Designing a nanobody against a Blochmannia sulfurtransferase

The starting design is a 122-residue nanobody, and its target is a sulfurtransferase, possibly a single domain of it, from an unclassified Candidatus Blochmannia. Every structure and outcome here comes from modelling, and none has been checked by experiment.

Target sequence: MNKQTLKLITDSEGYLLNFNDWNEEIATLIANNDKILLKNPHWEIIYFVRSFYTKFNISPNIRLLVKKLALKYGPNKGNSIYLLRLFQNNEIAREIAKISGLPKPKKCL

Starting nanobody: EVQLQASGGGLVQAGGSLRLSCAASGSIYGLYPMAWYRQSPGKERELVAKSVGPLTDYADSVKGRFTISNDAAKNTVDLQMNSLKPEDTAVYYCNADDLLDFDTPLGEGGVWGQGTQVTVSS

Here is the predicted structure of the unmutated complex.
């Protein structure tokens, strides 16, 4: 898949139009557009939030995401400093949702 | 519900190789983090290798010697163990984590296979 094909399946803000069209190649292209090279720590977060969306049908806000990551993987991975280092965006929850093929979060708060 | 069956254990001399296989009763590709754990007598169960999507991760003690791989066609998660040492002697368990259970720490829940004994003689 290339950048031109990606534009056909994303909205004007770069969010994937259909959750079930997502794959690892699509995630990588979206992340590269935002200057993020996906590595093992990113994939762990990505699959976690995709499972969260499958169960709850919402994109998690940063507070809830940090809490659930801390319970699942421990406090060293369940904190905003760790996530900011990985995803490099003050709107961390939105960046994670975009790369993970989730819809744009409706409320940050 | 997914059920797991581990196989491939046995007796091998130090320096040898074994391949463990974990067969699942339902589709596991891309839905469940899969992992291999091991437990030696008198010790706590420890993570050996895990896989989800393109992610693979290994305990420091097995890096470079063990390789975890998925086979979607066979619905299996395999652990190739090379350059085996007596310290690798343990019962090996496969685990399919439940990412839908967000309140249970990794390695404490999900579905577990029966153990398979690996014994490495000197």
């Amino acid at each position: 898949m290339n950048k031109q094909t990606l534009k056909l399946i994303t909205d004007s803000e770069g969010y994937l139009l259909n959750f079930n069209d997502w794959n690892e190649e699509i995630a990588t292209l979206i992340a590269n557009n935002d200057k993020i090279l996906l590595k093992n720590p990113h994939w762990e977060i990505i699959y976690f939030v995709r499972s969260f969306y499958t169960k709850f049908n919402i994109s998690p806000n940063i507070r809830l995401l940090v809490k659930k990551l801390a319970l699942k993987y421990g406090p060293n991975k369940g904190n905003s400093i760790y996530l900011l280092r990985l995803f490099q965006n003050n709107e961390i929850a939105r960046e994670i949702a975009k790369i993970s093929g989730l819809p744009k979060p409706k409320k940050c708060l | 519900e997914v059920q797991l069956q581990a196989s491939g254990g046995g007796l091998v001399q130090a320096g040898g190789s074994l391949r463990l296989s974990c067969a699942a009763s339902g589709s596991i590709y891309g839905l469940y983090p899969m992992a291999w754990y091991r437990q030696s007598p008198g010790k706590e169960r420890e993570l050996v290798a895990k896989s989800v999507g393109p992610l693979t991760d290994y305990a420091d003690s097995v890096k470079g010697r063990f390789t975890i791989s998925n086979d979607a066609a066979k619905n299996t998660v395999d652990l190739q163990m090379n350059s085996l040492k007596p310290e690798d002697t343990a019962v090996y368990y496969c685990n399919a984590d439940d990412l839908l259970d967000f309140d249970t720490p990794l390695g404490e829940g999900g579905v577990w296979g029966q153990g398979t004994q690996v014994t490495v003689s000197s």

Numbering runs sequentially along each chain, without an antibody numbering scheme. The binder sits on a largely helical surface, held by CDR2 and CDR3. In CDR2, V52 and P54 rest against target Y47, P54 also reaches target E24 and W43, and L55 lies along target N40, W43 and E44. Binder T56 makes a backbone hydrogen bond with target N40. Binder K50 forms a salt bridge with target E44, though it also lies near the like charge of target K77.

In CDR3, L99, L100 and F102 cover the target stretch from Y47 to F56. Binder D97 and D103 pair with target K72 and K68, respectively. Target K72 also anchors backbone hydrogen bonds with binder D98, D101, T104 and L106, and L106 leans on target Y73.

Each round mutates the running best, initially this design, and is compared with it.

1. What happens when G53S adds a small polar side chain to CDR2? Result: The variant is predicted to bind worse and is set aside. Binder G53 only grazes target Y47, yet with serine the model finds no reliable pose. Glycine allows backbone angles that other residues resist, so it may be shaping the loop between V52 and P54.

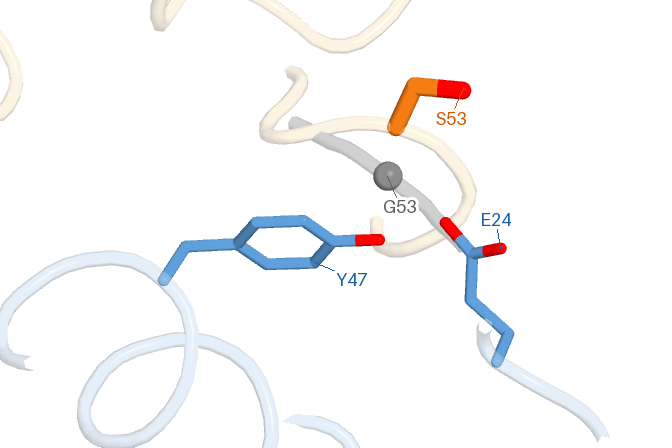
G53S laid onto the earlier pose near target E24 and Y47, with the old side chain gray, the new one orange and target residues blue. Here and below, any dashes link polar atoms that lie close in one sampled model; some don't hold up in repeat predictions, and the text doesn't count them.

2. How does D98E, a longer acid in CDR3, fare? Result: It ranks lower and is dropped. Binder D98 makes a backbone hydrogen bond with target K72, whereas the glutamate variant cannot be placed with confidence. The charge is unchanged, so the shorter side chain may help hold the loop's shape, but the contacts do not settle this.

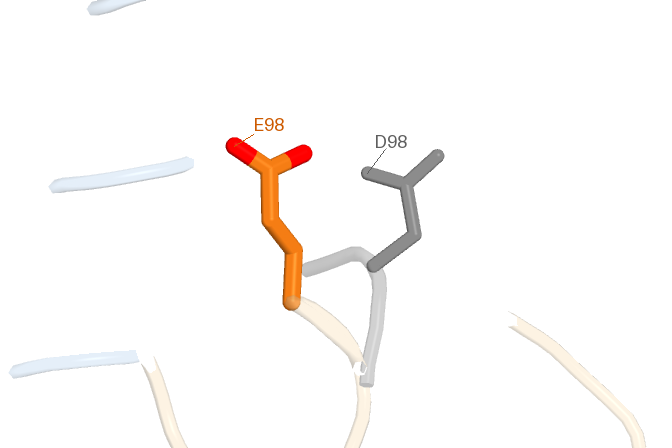
D98E laid onto the earlier pose, with no target residue close enough to draw.

3. What does an aromatic ring do in CDR2, with G53F? Result: The mutation is computed to be unfavorable, and glycine stays. Phenylalanine could in principle turn a glancing contact with target Y47 into ring stacking, but no dependable pose emerges. As with serine, the loop may not accommodate a side chain here.

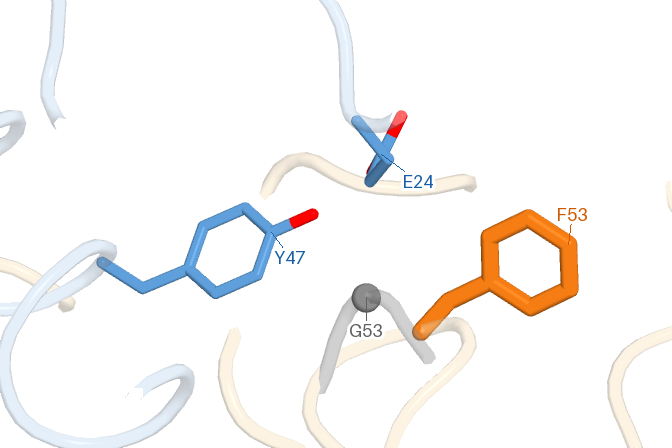
G53F laid onto the earlier pose near target E24 and Y47.

4. And G53Y, whose ring carries a hydroxyl? Result: Predicted binding is weaker, so the running best stands. The binder's placement is again uncertain, with nothing dependable replacing glycine's light touch on target Y47. The ability to hydrogen bond apparently does not make up for losing glycine.

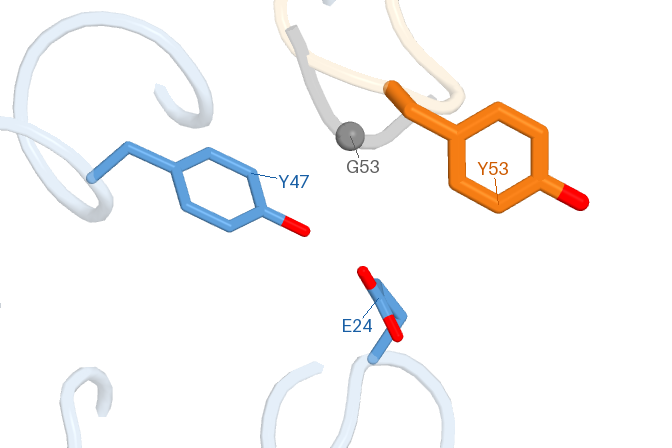
G53Y laid onto the earlier pose near target E24 and Y47.

5. What follows when F102T swaps a CDR3 ring for a small polar group? Result: It is predicted to be tolerated, ranking about level, and is not carried forward. Binder F102 lies against target F48, S51, F52, K55 and F56, while threonine meets target L71 and K72 instead. Binder L99 picks up target F48 and binder L100 picks up target F52, which may compensate for the ring. In CDR2, K50 leaves both target E44 and K77, and T56 loses its bond to target N40.

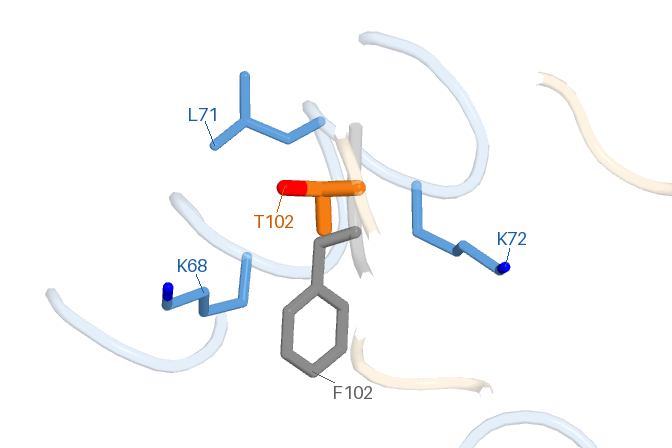
F102T with the old binder laid onto the new pose, beside target K68, L71 and K72.

6. How does Y29D, which puts an acid into CDR1, compare? Result: It is predicted to be damaging and is discarded. Binder Y29 has no consistent target contact in the running best, yet the aspartate variant has no trustworthy pose. The contacts offer no explanation; the ring may support the loop, or the charge may be unwelcome.

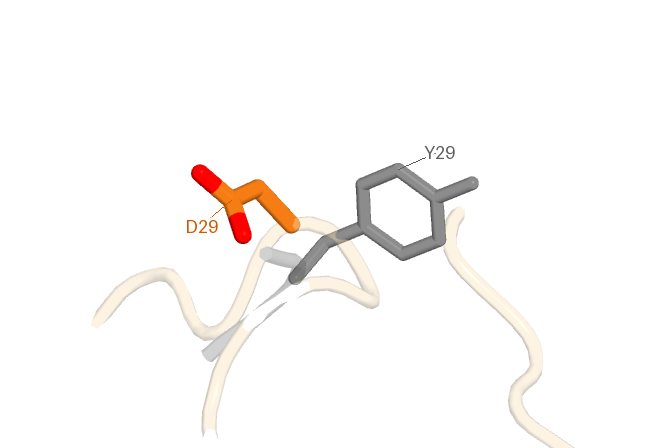
Y29D laid onto the earlier pose, with no target residue close enough to draw.

7. What about G53W, the largest side chain, in CDR2? Result: The variant ranks lower and is not kept. Where glycine skims target Y47, tryptophan leaves the binder without a convincing pose. Since small serine does the same, backbone geometry seems a likelier cause than bulk alone.

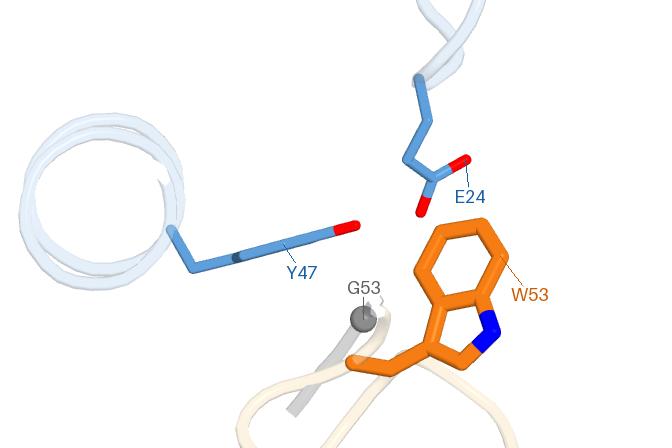
G53W laid onto the earlier pose near target E24 and Y47.

8. What does P33I, a branched hydrophobic residue in CDR1, bring? Result: It is predicted to bind much better and becomes the running best. Binder P33 has no lasting target contact, but isoleucine settles against target Y73, a natural partner for a nonpolar side chain. Binder Y29 now hydrogen bonds to target E24 and rests on target Y47, and binder L100 reaches target F52. The K50 salt bridge to target E44 goes, as do the L55 contact with target W43 and the L100 backbone bond to target K55. Bringing CDR1 into the interface plausibly outweighs these losses.

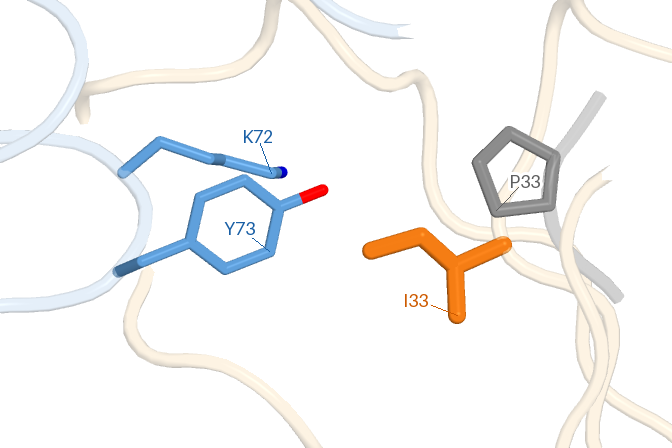
P33I beside target K72 and Y73.

9. How does L100Q, trading a hydrophobic CDR3 residue for a polar one, turn out? Result: Predicted binding is far stronger, and the mutation joins P33I in the running best. Leucine touches target S51, F52 and K55; glutamine lies along K55 alone and restores the backbone hydrogen bond to it. Binder F102 engages target S51 and F52, and the K50 salt bridge to target E44 returns. Binder Y29 and L99 loosen from target Y47, and D98 loses its bond to target K72. Glutamine may suit the edge beside a lysine, leaving the aromatic patch to F102.

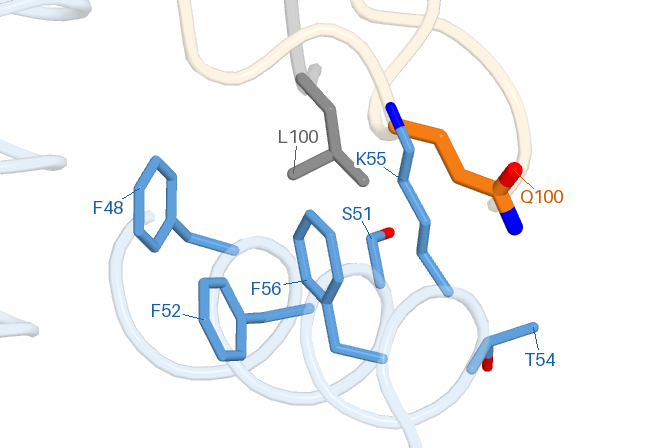
L100Q beside target F48, S51, F52, T54, K55 and F56.

10. What is the effect of lengthening a CDR3 acid with D97E? Result: The ranking is essentially unchanged, and aspartate stays. Either acid forms the salt bridge with target K72, whose flexible side chain can probably adjust to the extra length. Binder L55 regains target W43, with no evident benefit.

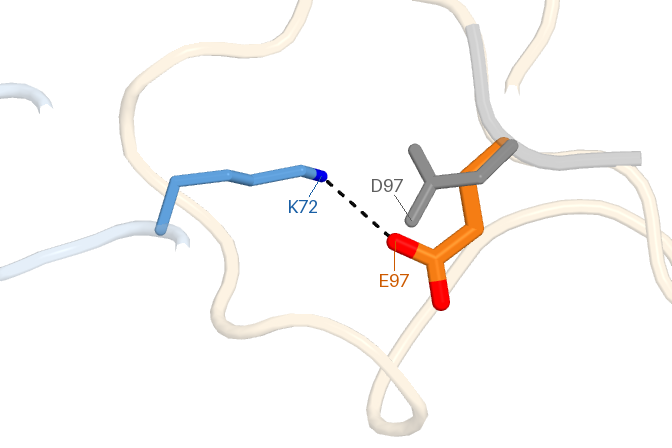
D97E beside target K72.

11. Where does L99Y, an aromatic substitution in CDR3, leave the design? Result: It is computed to be unfavorable and is set aside. Binder L99 now only brushes target Y47 and S51, whereas tyrosine presses against target F48 and S51. The fuller contact does not explain the decline, though a rigid ring may fit this loop less comfortably.

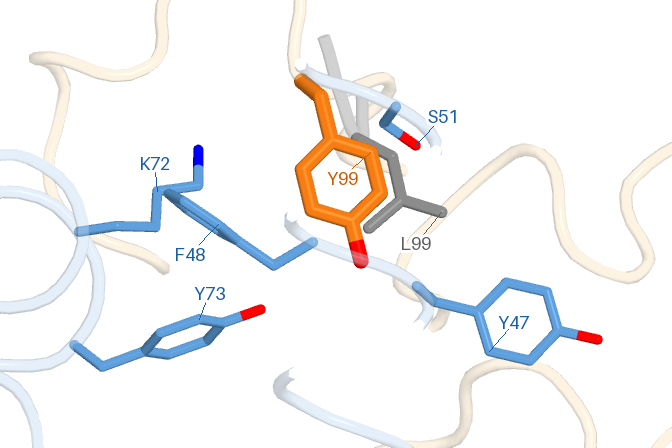
L99Y among target Y47, F48, S51, K72 and Y73.

12. What happens when P54D places a charge in CDR2? Result: The variant ranks far lower and is rejected. Proline nestles against target E24, W43 and Y47. With aspartate the binder adopts a different pose, where the new residue forms a salt bridge with target R63. An acid is probably ill suited to a pocket of aromatic rings and glutamate, and the new pairing does not compensate.

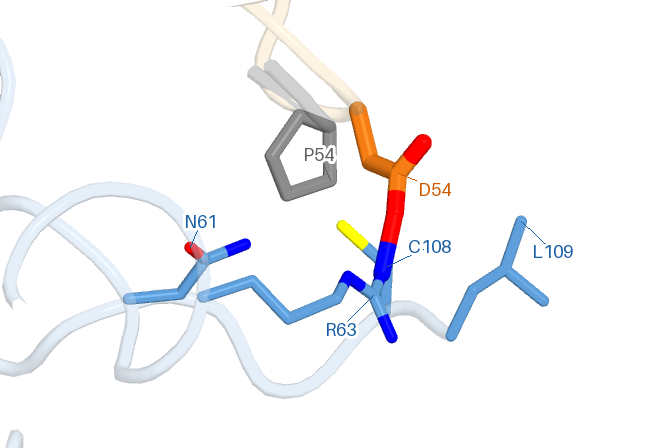
P54D with the old binder laid onto the new pose, near target N61, R63, C108 and L109.

13. How does L99I, which moves a side-chain branch in CDR3, compare? Result: It is predicted to bind worse, so leucine remains. Isoleucine turns light contact with target Y47 and S51 into firm packing and adds a backbone hydrogen bond with S51, while binder L55 regains target W43. As with tyrosine, added contact accompanies a poorer outcome, perhaps because either replacement strains the loop.

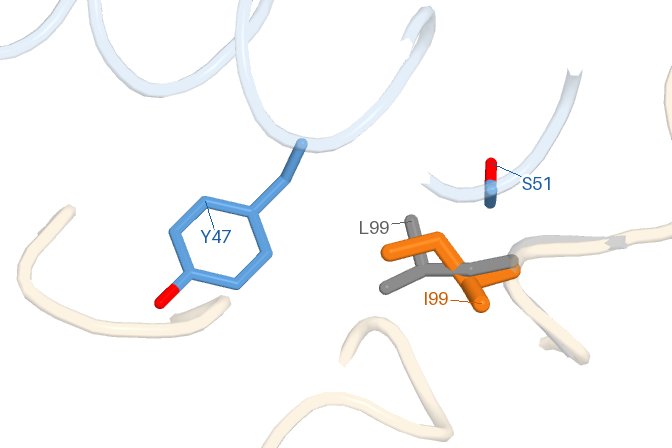
L99I beside target Y47 and S51.

14. What comes of L55F, an aromatic substitution in CDR2? Result: It is predicted to be advantageous and enters the running best alongside P33I and L100Q. Leucine contacts target N40 and E44; phenylalanine keeps both and extends to target P41 and W43. A broad, flat ring suits proline and tryptophan surfaces, which probably accounts for the gain.

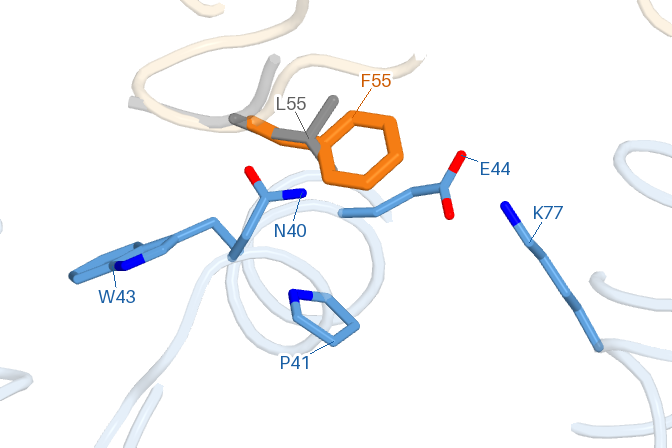
L55F among target N40, P41, W43, E44 and K77.

15. What does removing a methyl group from CDR2 with T56S do? Result: The mutation is predicted to be tolerated, with no clear gain, and threonine stays. Both residues make the backbone hydrogen bond with target N40, so the methyl appears to contribute little.

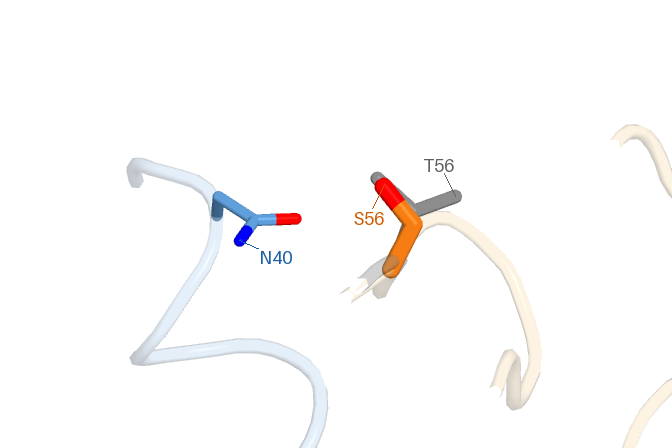
T56S beside target N40.

16. And P54G, which removes a ring from CDR2? Result: Predicted binding is much weaker, and proline is retained. Its snug fit against target E24, W43 and Y47 gives way to faint contact with target E24, N40 and Y47. Binder V52 also loses target Y47, F55 loses target P41, and Y29 loses its bond to target E24. Together with P54D, this suggests that proline both fills the pocket and braces the loop.

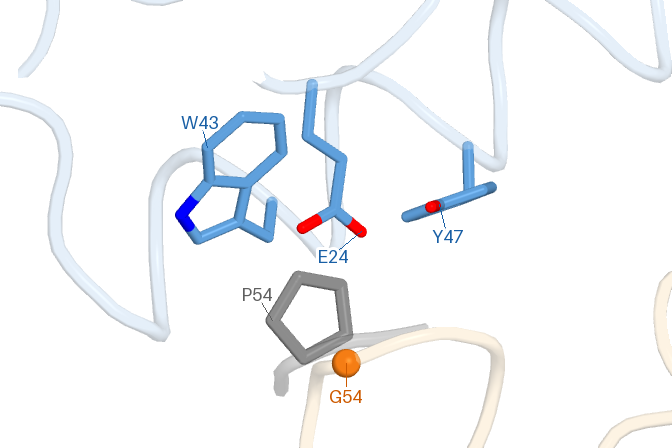
P54G near target E24, W43 and Y47.

17. How does G53K, a long basic side chain in CDR2, fare? Result: It ranks lower and is dropped. On this background a pose survives, but lysine, like glycine, merely skims target Y47. Binder Y29 loses its bond to target E24 and F55 slips off target P41, while D98 replaces T104 in a backbone bond with target K72. Small, aromatic and charged replacements all fall short, consistent with a loop that needs glycine.

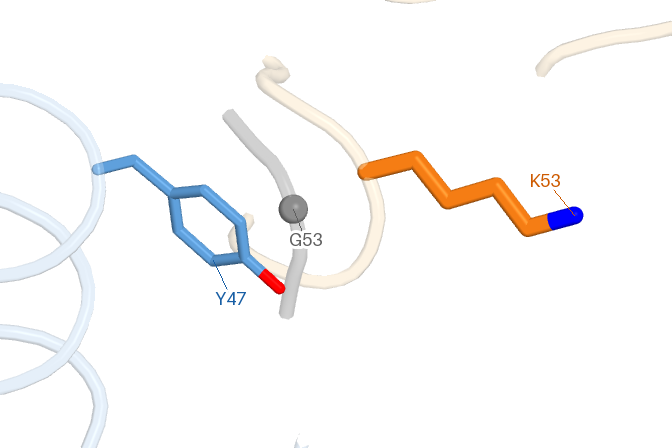
G53K beside target Y47.

18. What does T104F, a ring in place of a small polar CDR3 residue, change? Result: The computed effect is about neutral, and the running best is unchanged. Threonine's backbone hydrogen bond with target K72 disappears, and phenylalanine only grazes target L71 and K72. That bond seems dispensable, perhaps because its neighbors still hold the lysine.

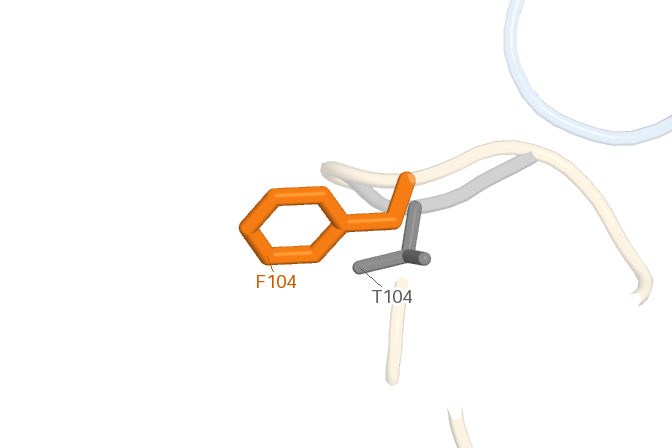
T104F, with no target residue close enough to draw.

The best design overall is P33I+L100Q+L55F. It ranks far higher than the start, and its interface is predicted with confidence.

Final nanobody: EVQLQASGGGLVQAGGSLRLSCAASGSIYGLYIMAWYRQSPGKERELVAKSVGPFTDYADSVKGRFTISNDAAKNTVDLQMNSLKPEDTAVYYCNADDLQDFDTPLGEGGVWGQGTQVTVSS

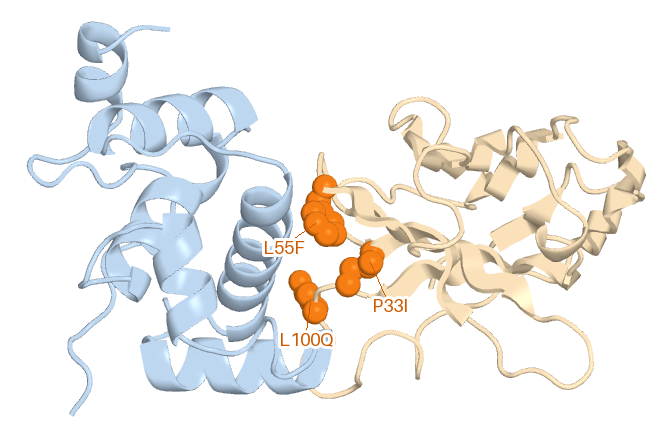
The final complex, with the target pale blue, the binder pale orange and the side chains changed by P33I+L100Q+L55F as orange spheres.

What does this target want from a binder? The predictions favor nonpolar side chains on its exposed rings: isoleucine at binder position 33 against target Y73, proline at 54 against target W43 and Y47, and phenylalanine at 55 across target P41 and W43. They also favor glycine at 53, apparently for loop shape, and tyrosine at 29, which ends up bonded to target E24.

Around the target's lysines, the favored chemistry is polar. Glutamine at binder position 100 meets target K55, an acid of either length at 97 pairs with target K72, and binder D103 pairs with target K68. Backbone bonds from binder D101 and L106 also hold target K72. Binder F102 covers the target's phenylalanine patch, although threonine was tolerated while position 100 was still leucine. Positions 56 and 104 accept the replacements tried.

The predictions argue against replacing binder G53 or P54, putting an acid at 29, lengthening D98, or exchanging L99 for tyrosine or isoleucine. Added contact alone is a poor guide here, since position 99 gains it and ranks lower, while lightly contacting G53 proves sensitive to every change tried.